# Fitting an antibody Fv to a helical DUF7740 surface

The chemical problem at this site was how to cover exposed leucine, methionine and phenylalanine side chains while accommodating the acids and bases beside them. The target was a DUF7740 domain-containing protein from Caudoviricetes, and the binder was an antibody Fv. Every structure and outcome here came from prediction, not from measurement.

Target sequence: MDEKEQLVLEYYDCIMTCELSVAMARKFGEYENKALRSCCKMLGKRIKNDSIRRIIKGVQKANYPVGALAKIRREFDEACG

Starting Fv: VH: EVQLVQSGAEVKKPGESLKISCKGSGYSETVGWLGWVRQMPGKGLEWMGIIFLLLDLIRYSPSFQGQVTISADKSITTAYLQWSSLKASDTAMYYCARSTEYKTRGFAYWGQGTLVTVSS VL: DIVMTQTPLSSPVTLGQPASISCRSSQSLEDDYGDNDLSWLQQRPGQPPRLLIYKASNRASGVPDRFSGSGAGTDFTLKISRVEAEDVGVYYCMQEVVARLTFGGGTKVEIK

HC and LC mark the binder's heavy and light chains, each numbered sequentially rather than by an antibody scheme. Each mutant was made from the current lead and compared with it.

## The charged rim

The starting binder was altered by HC R59→K and LC Y33→W, and its predicted grip loosened. HC R59 had lain against target F28, hydrogen-bonded to its backbone and formed a salt bridge with target E30, while LC Y33 had grazed target E19, A23 and R26. The mutant gave no reliable pose. Lysine kept the charge but may have lacked arginine's ability to serve several partners at once, although the bulkier tryptophan could also have been responsible.

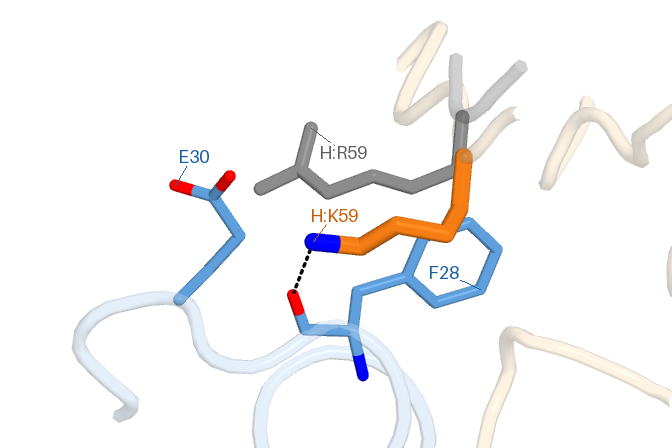
HC R59→K beside target F28 and E30, with the old side chain gray, the new one orange and target residues blue. Each close-up shows one of several predicted models, with close polar atoms joined by dashes; the text goes by what most predictions agree on, which may be fewer bonds.

With LC E30→L, modelled binding appeared enhanced, and this mutant became the current lead. Neither side chain made steady contact with the target. Elsewhere, HC V31 settled against target L20, and HC E29 came close to the like-charged target D13. The extra nonpolar contact may have helped, but nothing at the swapped position explained the gain.

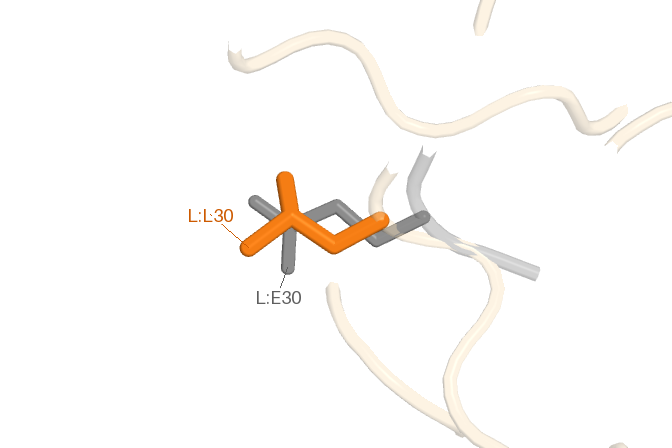
LC E30→L, with no target residue near enough to draw.

## Heavy-chain loops on the helical face

Computationally, the binder carrying HC Y102→H bound less well than the current lead. Tyrosine had hydrogen-bonded to target D13 and rested on target M16 and T17. Histidine kept the bond and the methionine contact but lost the threonine, suggesting that the smaller ring covered this helix less fully. A new hydrogen bond from HC T30 to target R46 did not make up the difference.

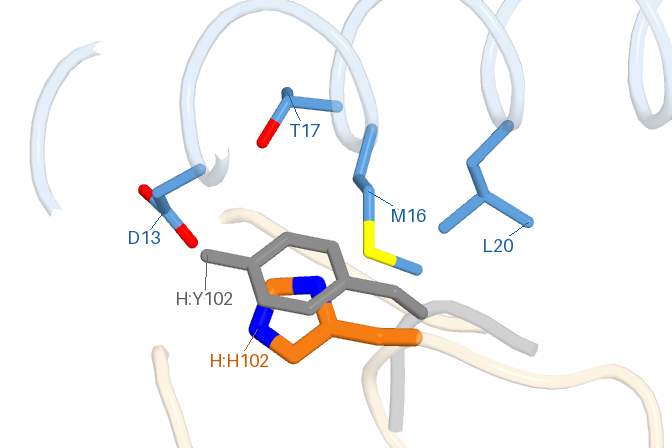
HC Y102→H with target D13, M16, T17 and L20.

Under HC F52→D, the interaction was predicted to be disfavoured. The phenyl ring had spanned target L20, S21, M24 and F28, whereas aspartate reached only the last of these. HC V31 and L54 picked up contacts, but HC L55 left target S38 and HC R59 lost its salt bridge. A short, charged side chain was probably a poor cover for this largely greasy patch.

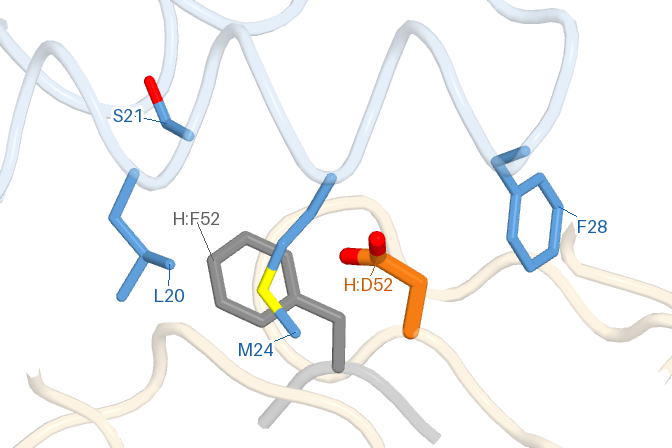
HC F52→D with target L20, S21, M24 and F28.

Swapping HC L55→V greatly loosened the predicted grip. Leucine had leaned on target A35 and S38, and the mutant could not be placed with confidence. Valine is also hydrophobic, but it is shorter and branches next to the backbone, so it may have fallen short of these small target residues.

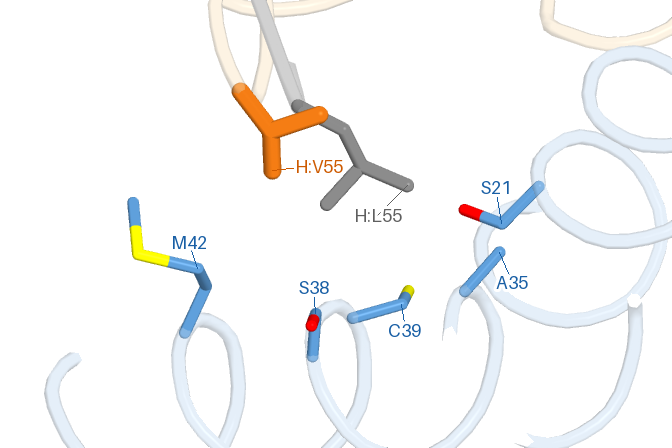
HC L55→V, laid onto the earlier design's pose, with target S21, A35, S38, C39 and M42.

In the presence of HC I50→P and HC L54→T, computed binding appeared sharply diminished. HC I50 had pressed against target F28, while HC L54 had only skimmed target T17, S21, C39, M42 and R46. No dependable pose emerged. Proline could have distorted the strand leading into CDR-H2, but neither swap was tested alone.

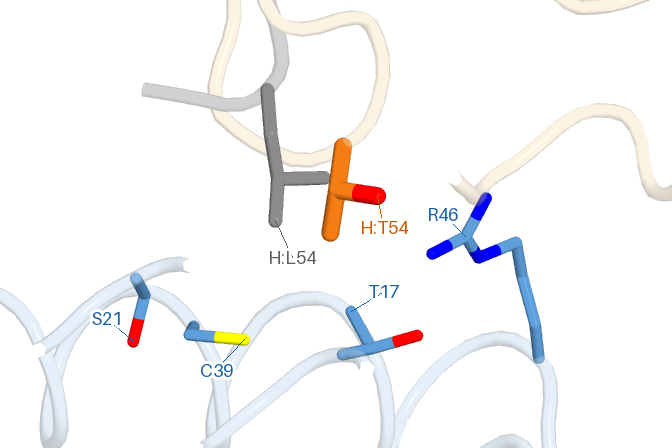
HC L54→T with target T17, S21, C39 and R46.

The mutant carrying HC L57→I and LC D37→S was computed to bind far less well than the current lead. HC L57 had lain across target F28 and E30, and LC D37 had formed a salt bridge with target K27. Serine removed that countercharge, and isoleucine moved a branch point beside the target's aromatic ring. Either could have hurt, and the new pose was too uncertain to interpret.

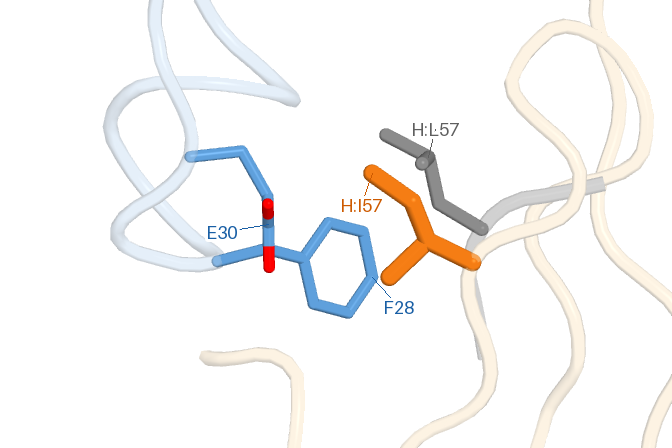
HC L57→I with target F28 and E30.

With HC L54→W, the modelled interaction was strongly disfavoured. Leucine's light contact with target T17, S21, C39, M42 and R46 could be read as room to spare, yet tryptophan yielded no trustworthy pose. The gap between these helices was perhaps too tight for a rigid indole.

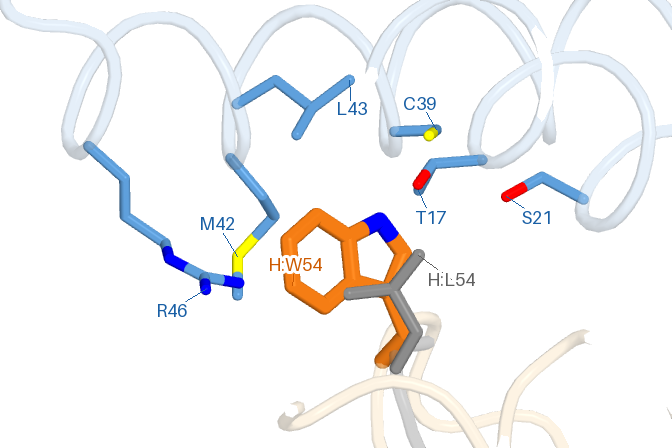
HC L54→W with target T17, S21, C39, M42, L43 and R46.

## Along the helix from target D13 to F28

The binder was altered by LC D37→I, and its expected grip became much looser. Aspartate had paired with target K27, and the mutant had no settled pose. Isoleucine offered that lysine neither a charge nor a side-chain hydrogen bond. This single swap suggested that the salt bridge mattered, which also fitted the earlier serine-containing mutant.

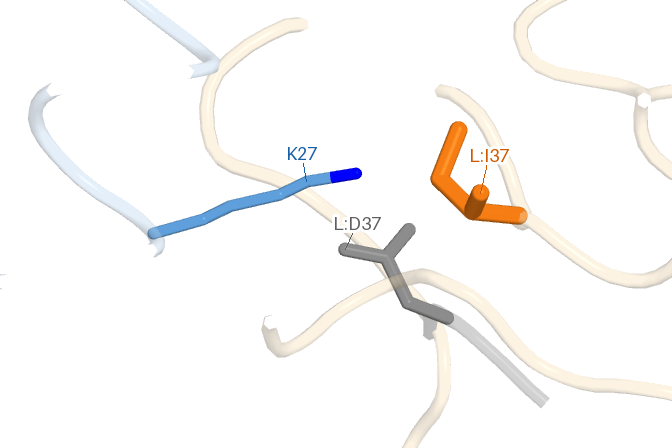
LC D37→I beside target K27.

With HC Y102→F, predicted binding appeared greatly diminished. Tyrosine had covered target M16 and T17 and hydrogen-bonded to target D13, whereas the phenylalanine mutant could not be positioned reliably. Only the hydroxyl was removed. Since histidine had kept the bond and cost less, a polar group on the ring seemed valuable beside this aspartate.

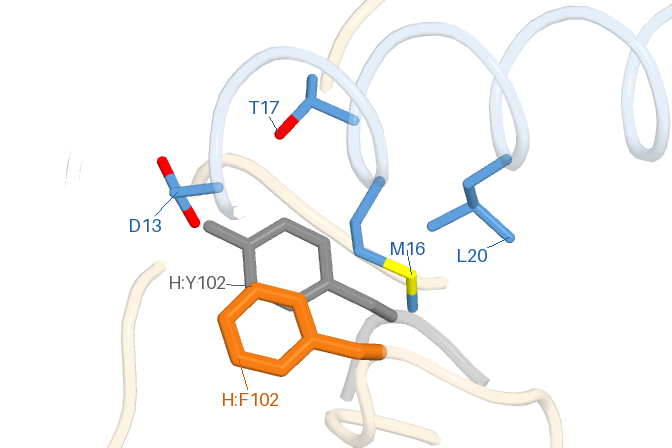
HC Y102→F with target D13, M16, T17 and L20.

Computationally, the LC V97→W mutant compared very unfavourably with the current lead. Valine had only brushed target K27, and no credible pose remained to explain the drop. One possibility was that the indole disturbed CDR-L3, where the backbones of LC E96 and A99 had hydrogen-bonded to that lysine.

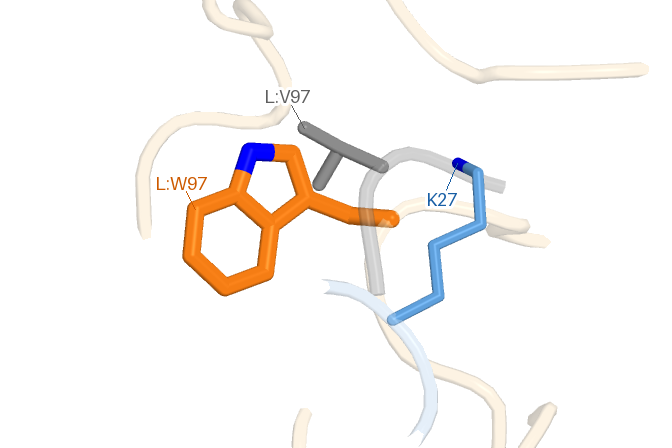
LC V97→W beside target K27.

Under HC W33→Y, the interaction was predicted to be strongly favoured, and this mutant became the current lead. Tyrosine kept tryptophan's contacts with target M24, K27 and F28 and added a hydrogen bond to the methionine's backbone. The pose shifted, with HC E29 leaving target D13 for a salt bridge with target R46. HC V31 took over the contact with target S21 from HC F52, and HC L55 left target S38. The smaller ring plausibly allowed a seating with better-matched polar groups.

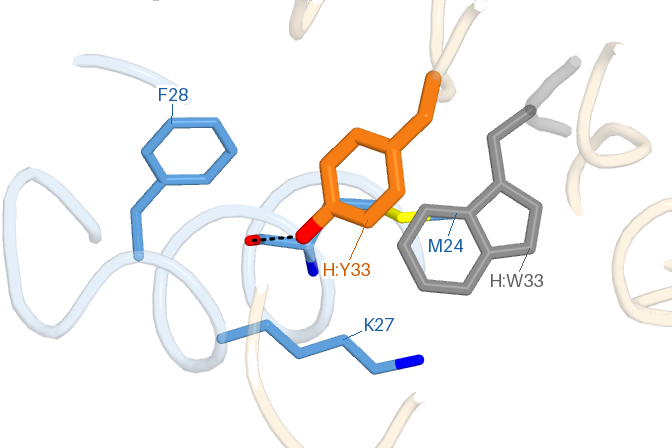
HC W33→Y with target M24, K27 and F28.

## CDR-H3 and neighbouring loops

Introducing HC L53→P and HC R105→D tightened the predicted grip, and both swaps were carried forward. Neither position touched the target steadily, before or after. The pose moved again, bringing HC F52 onto target L20 and S21 and HC L55 back onto target S38, while HC V31 released target L20, S21 and M42. A stiffer CDR-H2 or the changed charge might have acted indirectly, but their contributions could not be separated.

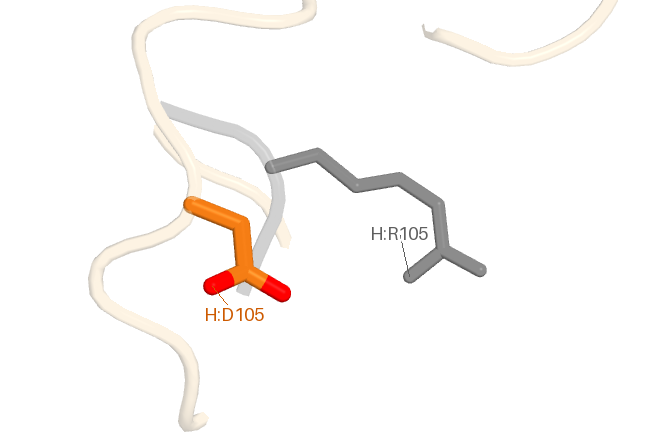
HC R105→D, with the old binder laid onto the new pose and no target residue near enough to draw.

In the presence of HC T104→H and LC V98→I, modelled binding appeared much weaker. Histidine touched target K27 as threonine had, and isoleucine grazed it as valine had. Elsewhere, LC D32 lost its proximity to the like-charged target E32, which would ordinarily be welcome. The contacts did not explain this result.

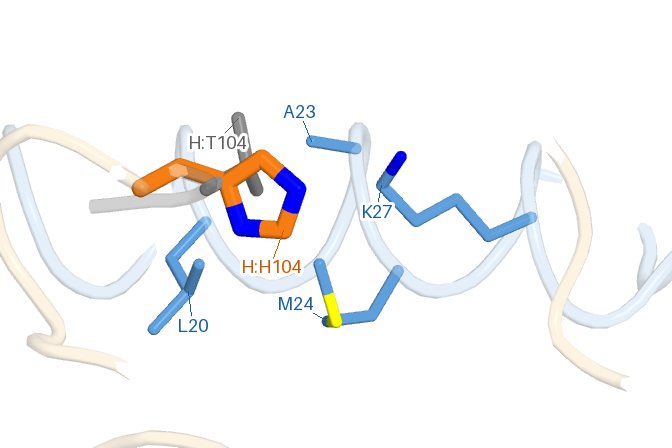
HC T104→H with target L20, A23, M24 and K27.

## CDR-H1 and CDR-H2 around target M24 and F28

The binder carrying HC E29→F and HC F52→N was computed to bind far worse than the current lead. By then HC E29 had only a glancing contact with target R46, whereas HC F52 covered target L20, S21, M24 and F28. The mutant's pose was unresolved. As with aspartate, a small polar replacement for HC F52 probably suited this patch poorly, though the other swap may have contributed.

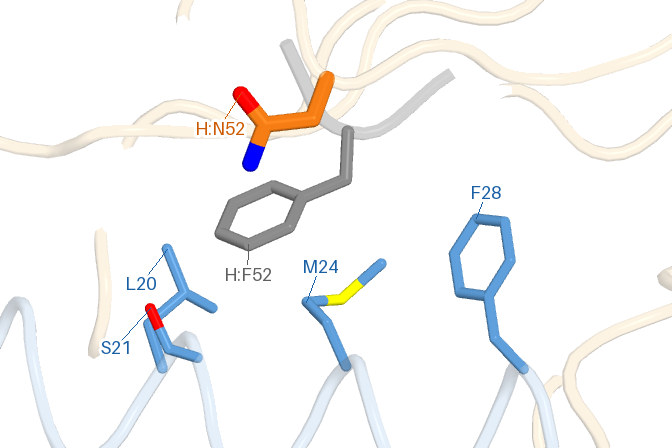
HC F52→N, laid onto the earlier design's pose, with target L20, S21, M24 and F28.

Under HC L57→H, the predicted interaction was heavily disfavoured. Leucine had rested against target F28 and E30, and histidine gave no convincing pose. A flat, polar ring presumably fitted there less well than a flexible aliphatic side chain.

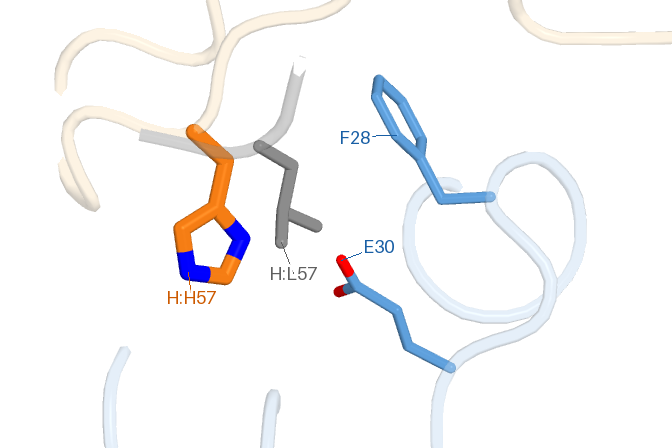
HC L57→H with target F28 and E30.

The binder was altered by HC Y33→A and HC L55→F, and its modelled grip loosened greatly. In the current lead, HC Y33 sat on target M24, and HC L55 on target A35, S38 and C39. The mutant could not be placed securely. Alanine may have left a hollow and phenylalanine may have crowded the helix, but the pairing hid which mattered more.

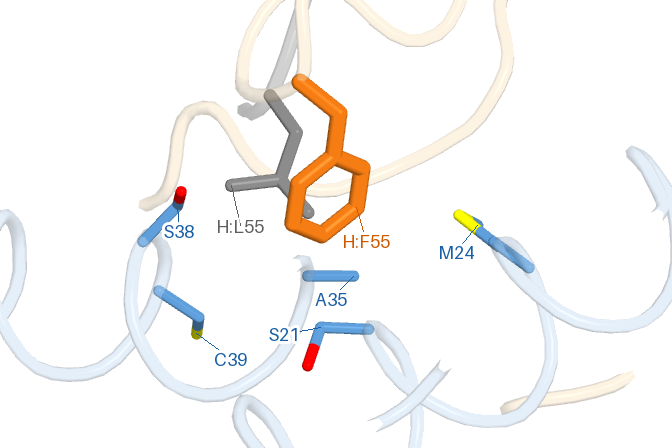
HC L55→F with target S21, M24, A35, S38 and C39.

With HC R59→F, computed binding appeared severely diminished. Arginine had supplied side-chain contact with target F28, a hydrogen bond to its backbone and a salt bridge to target E30. Phenylalanine could make neither polar interaction, and no reliable pose was found. Together with the lysine-containing mutant, this pointed to a role for the guanidinium group.

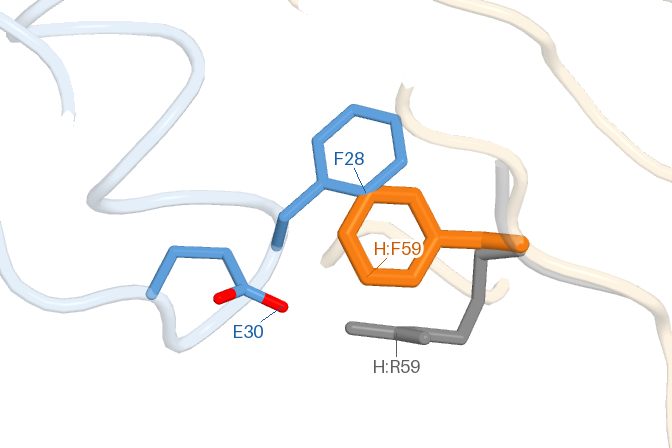
HC R59→F, laid onto the earlier design's pose, with target F28 and E30.

## The whole interface

The best design combined LC E30→L with HC W33→Y, L53→P and R105→D. It had a confidently modelled interface and was predicted to bind far better than the start.

Final Fv: VH: EVQLVQSGAEVKKPGESLKISCKGSGYSETVGYLGWVRQMPGKGLEWMGIIFPLLDLIRYSPSFQGQVTISADKSITTAYLQWSSLKASDTAMYYCARSTEYKTDGFAYWGQGTLVTVSS VL: DIVMTQTPLSSPVTLGQPASISCRSSQSLLDDYGDNDLSWLQQRPGQPPRLLIYKASNRASGVPDRFSGSGAGTDFTLKISRVEAEDVGVYYCMQEVVARLTFGGGTKVEIK

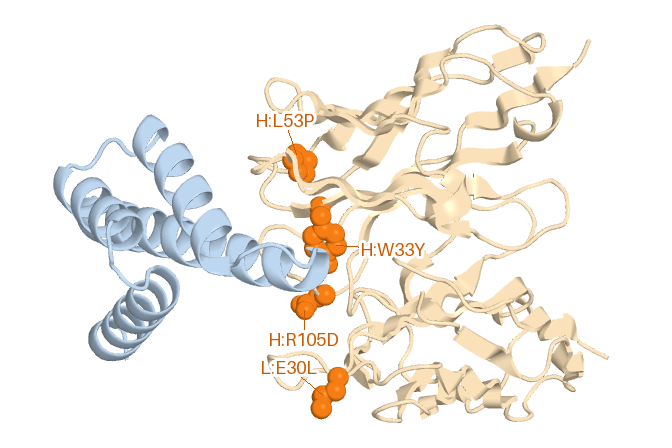
The final complex, with the target pale blue, the binder pale orange and side chains that differ from the start as orange spheres.

The predictions favoured a closely fitted nonpolar cover over target L20, M24 and F28. That meant phenylalanine at HC 52, aliphatic HC I50 and L57 beside the target's ring, and leucine at HC 55 reaching target A35, S38 and C39. Tyrosine was preferred to tryptophan at HC 33, although its hydrogen bond did not persist in the final pose.

Around that core, the models favoured specific polar partners: arginine at HC 59 for target E30 and the F28 backbone, aspartate at LC 37 and the CDR-L3 backbone for target K27, and tyrosine at HC 102 near target D13. Positions without steady contacts were also worth varying. The predictions argued against small polar residues at HC 52, histidine at HC 57, shortening HC L55, tryptophan at HC 54 or LC 97, and stripping the polar groups from HC R59, HC Y102 or LC D37.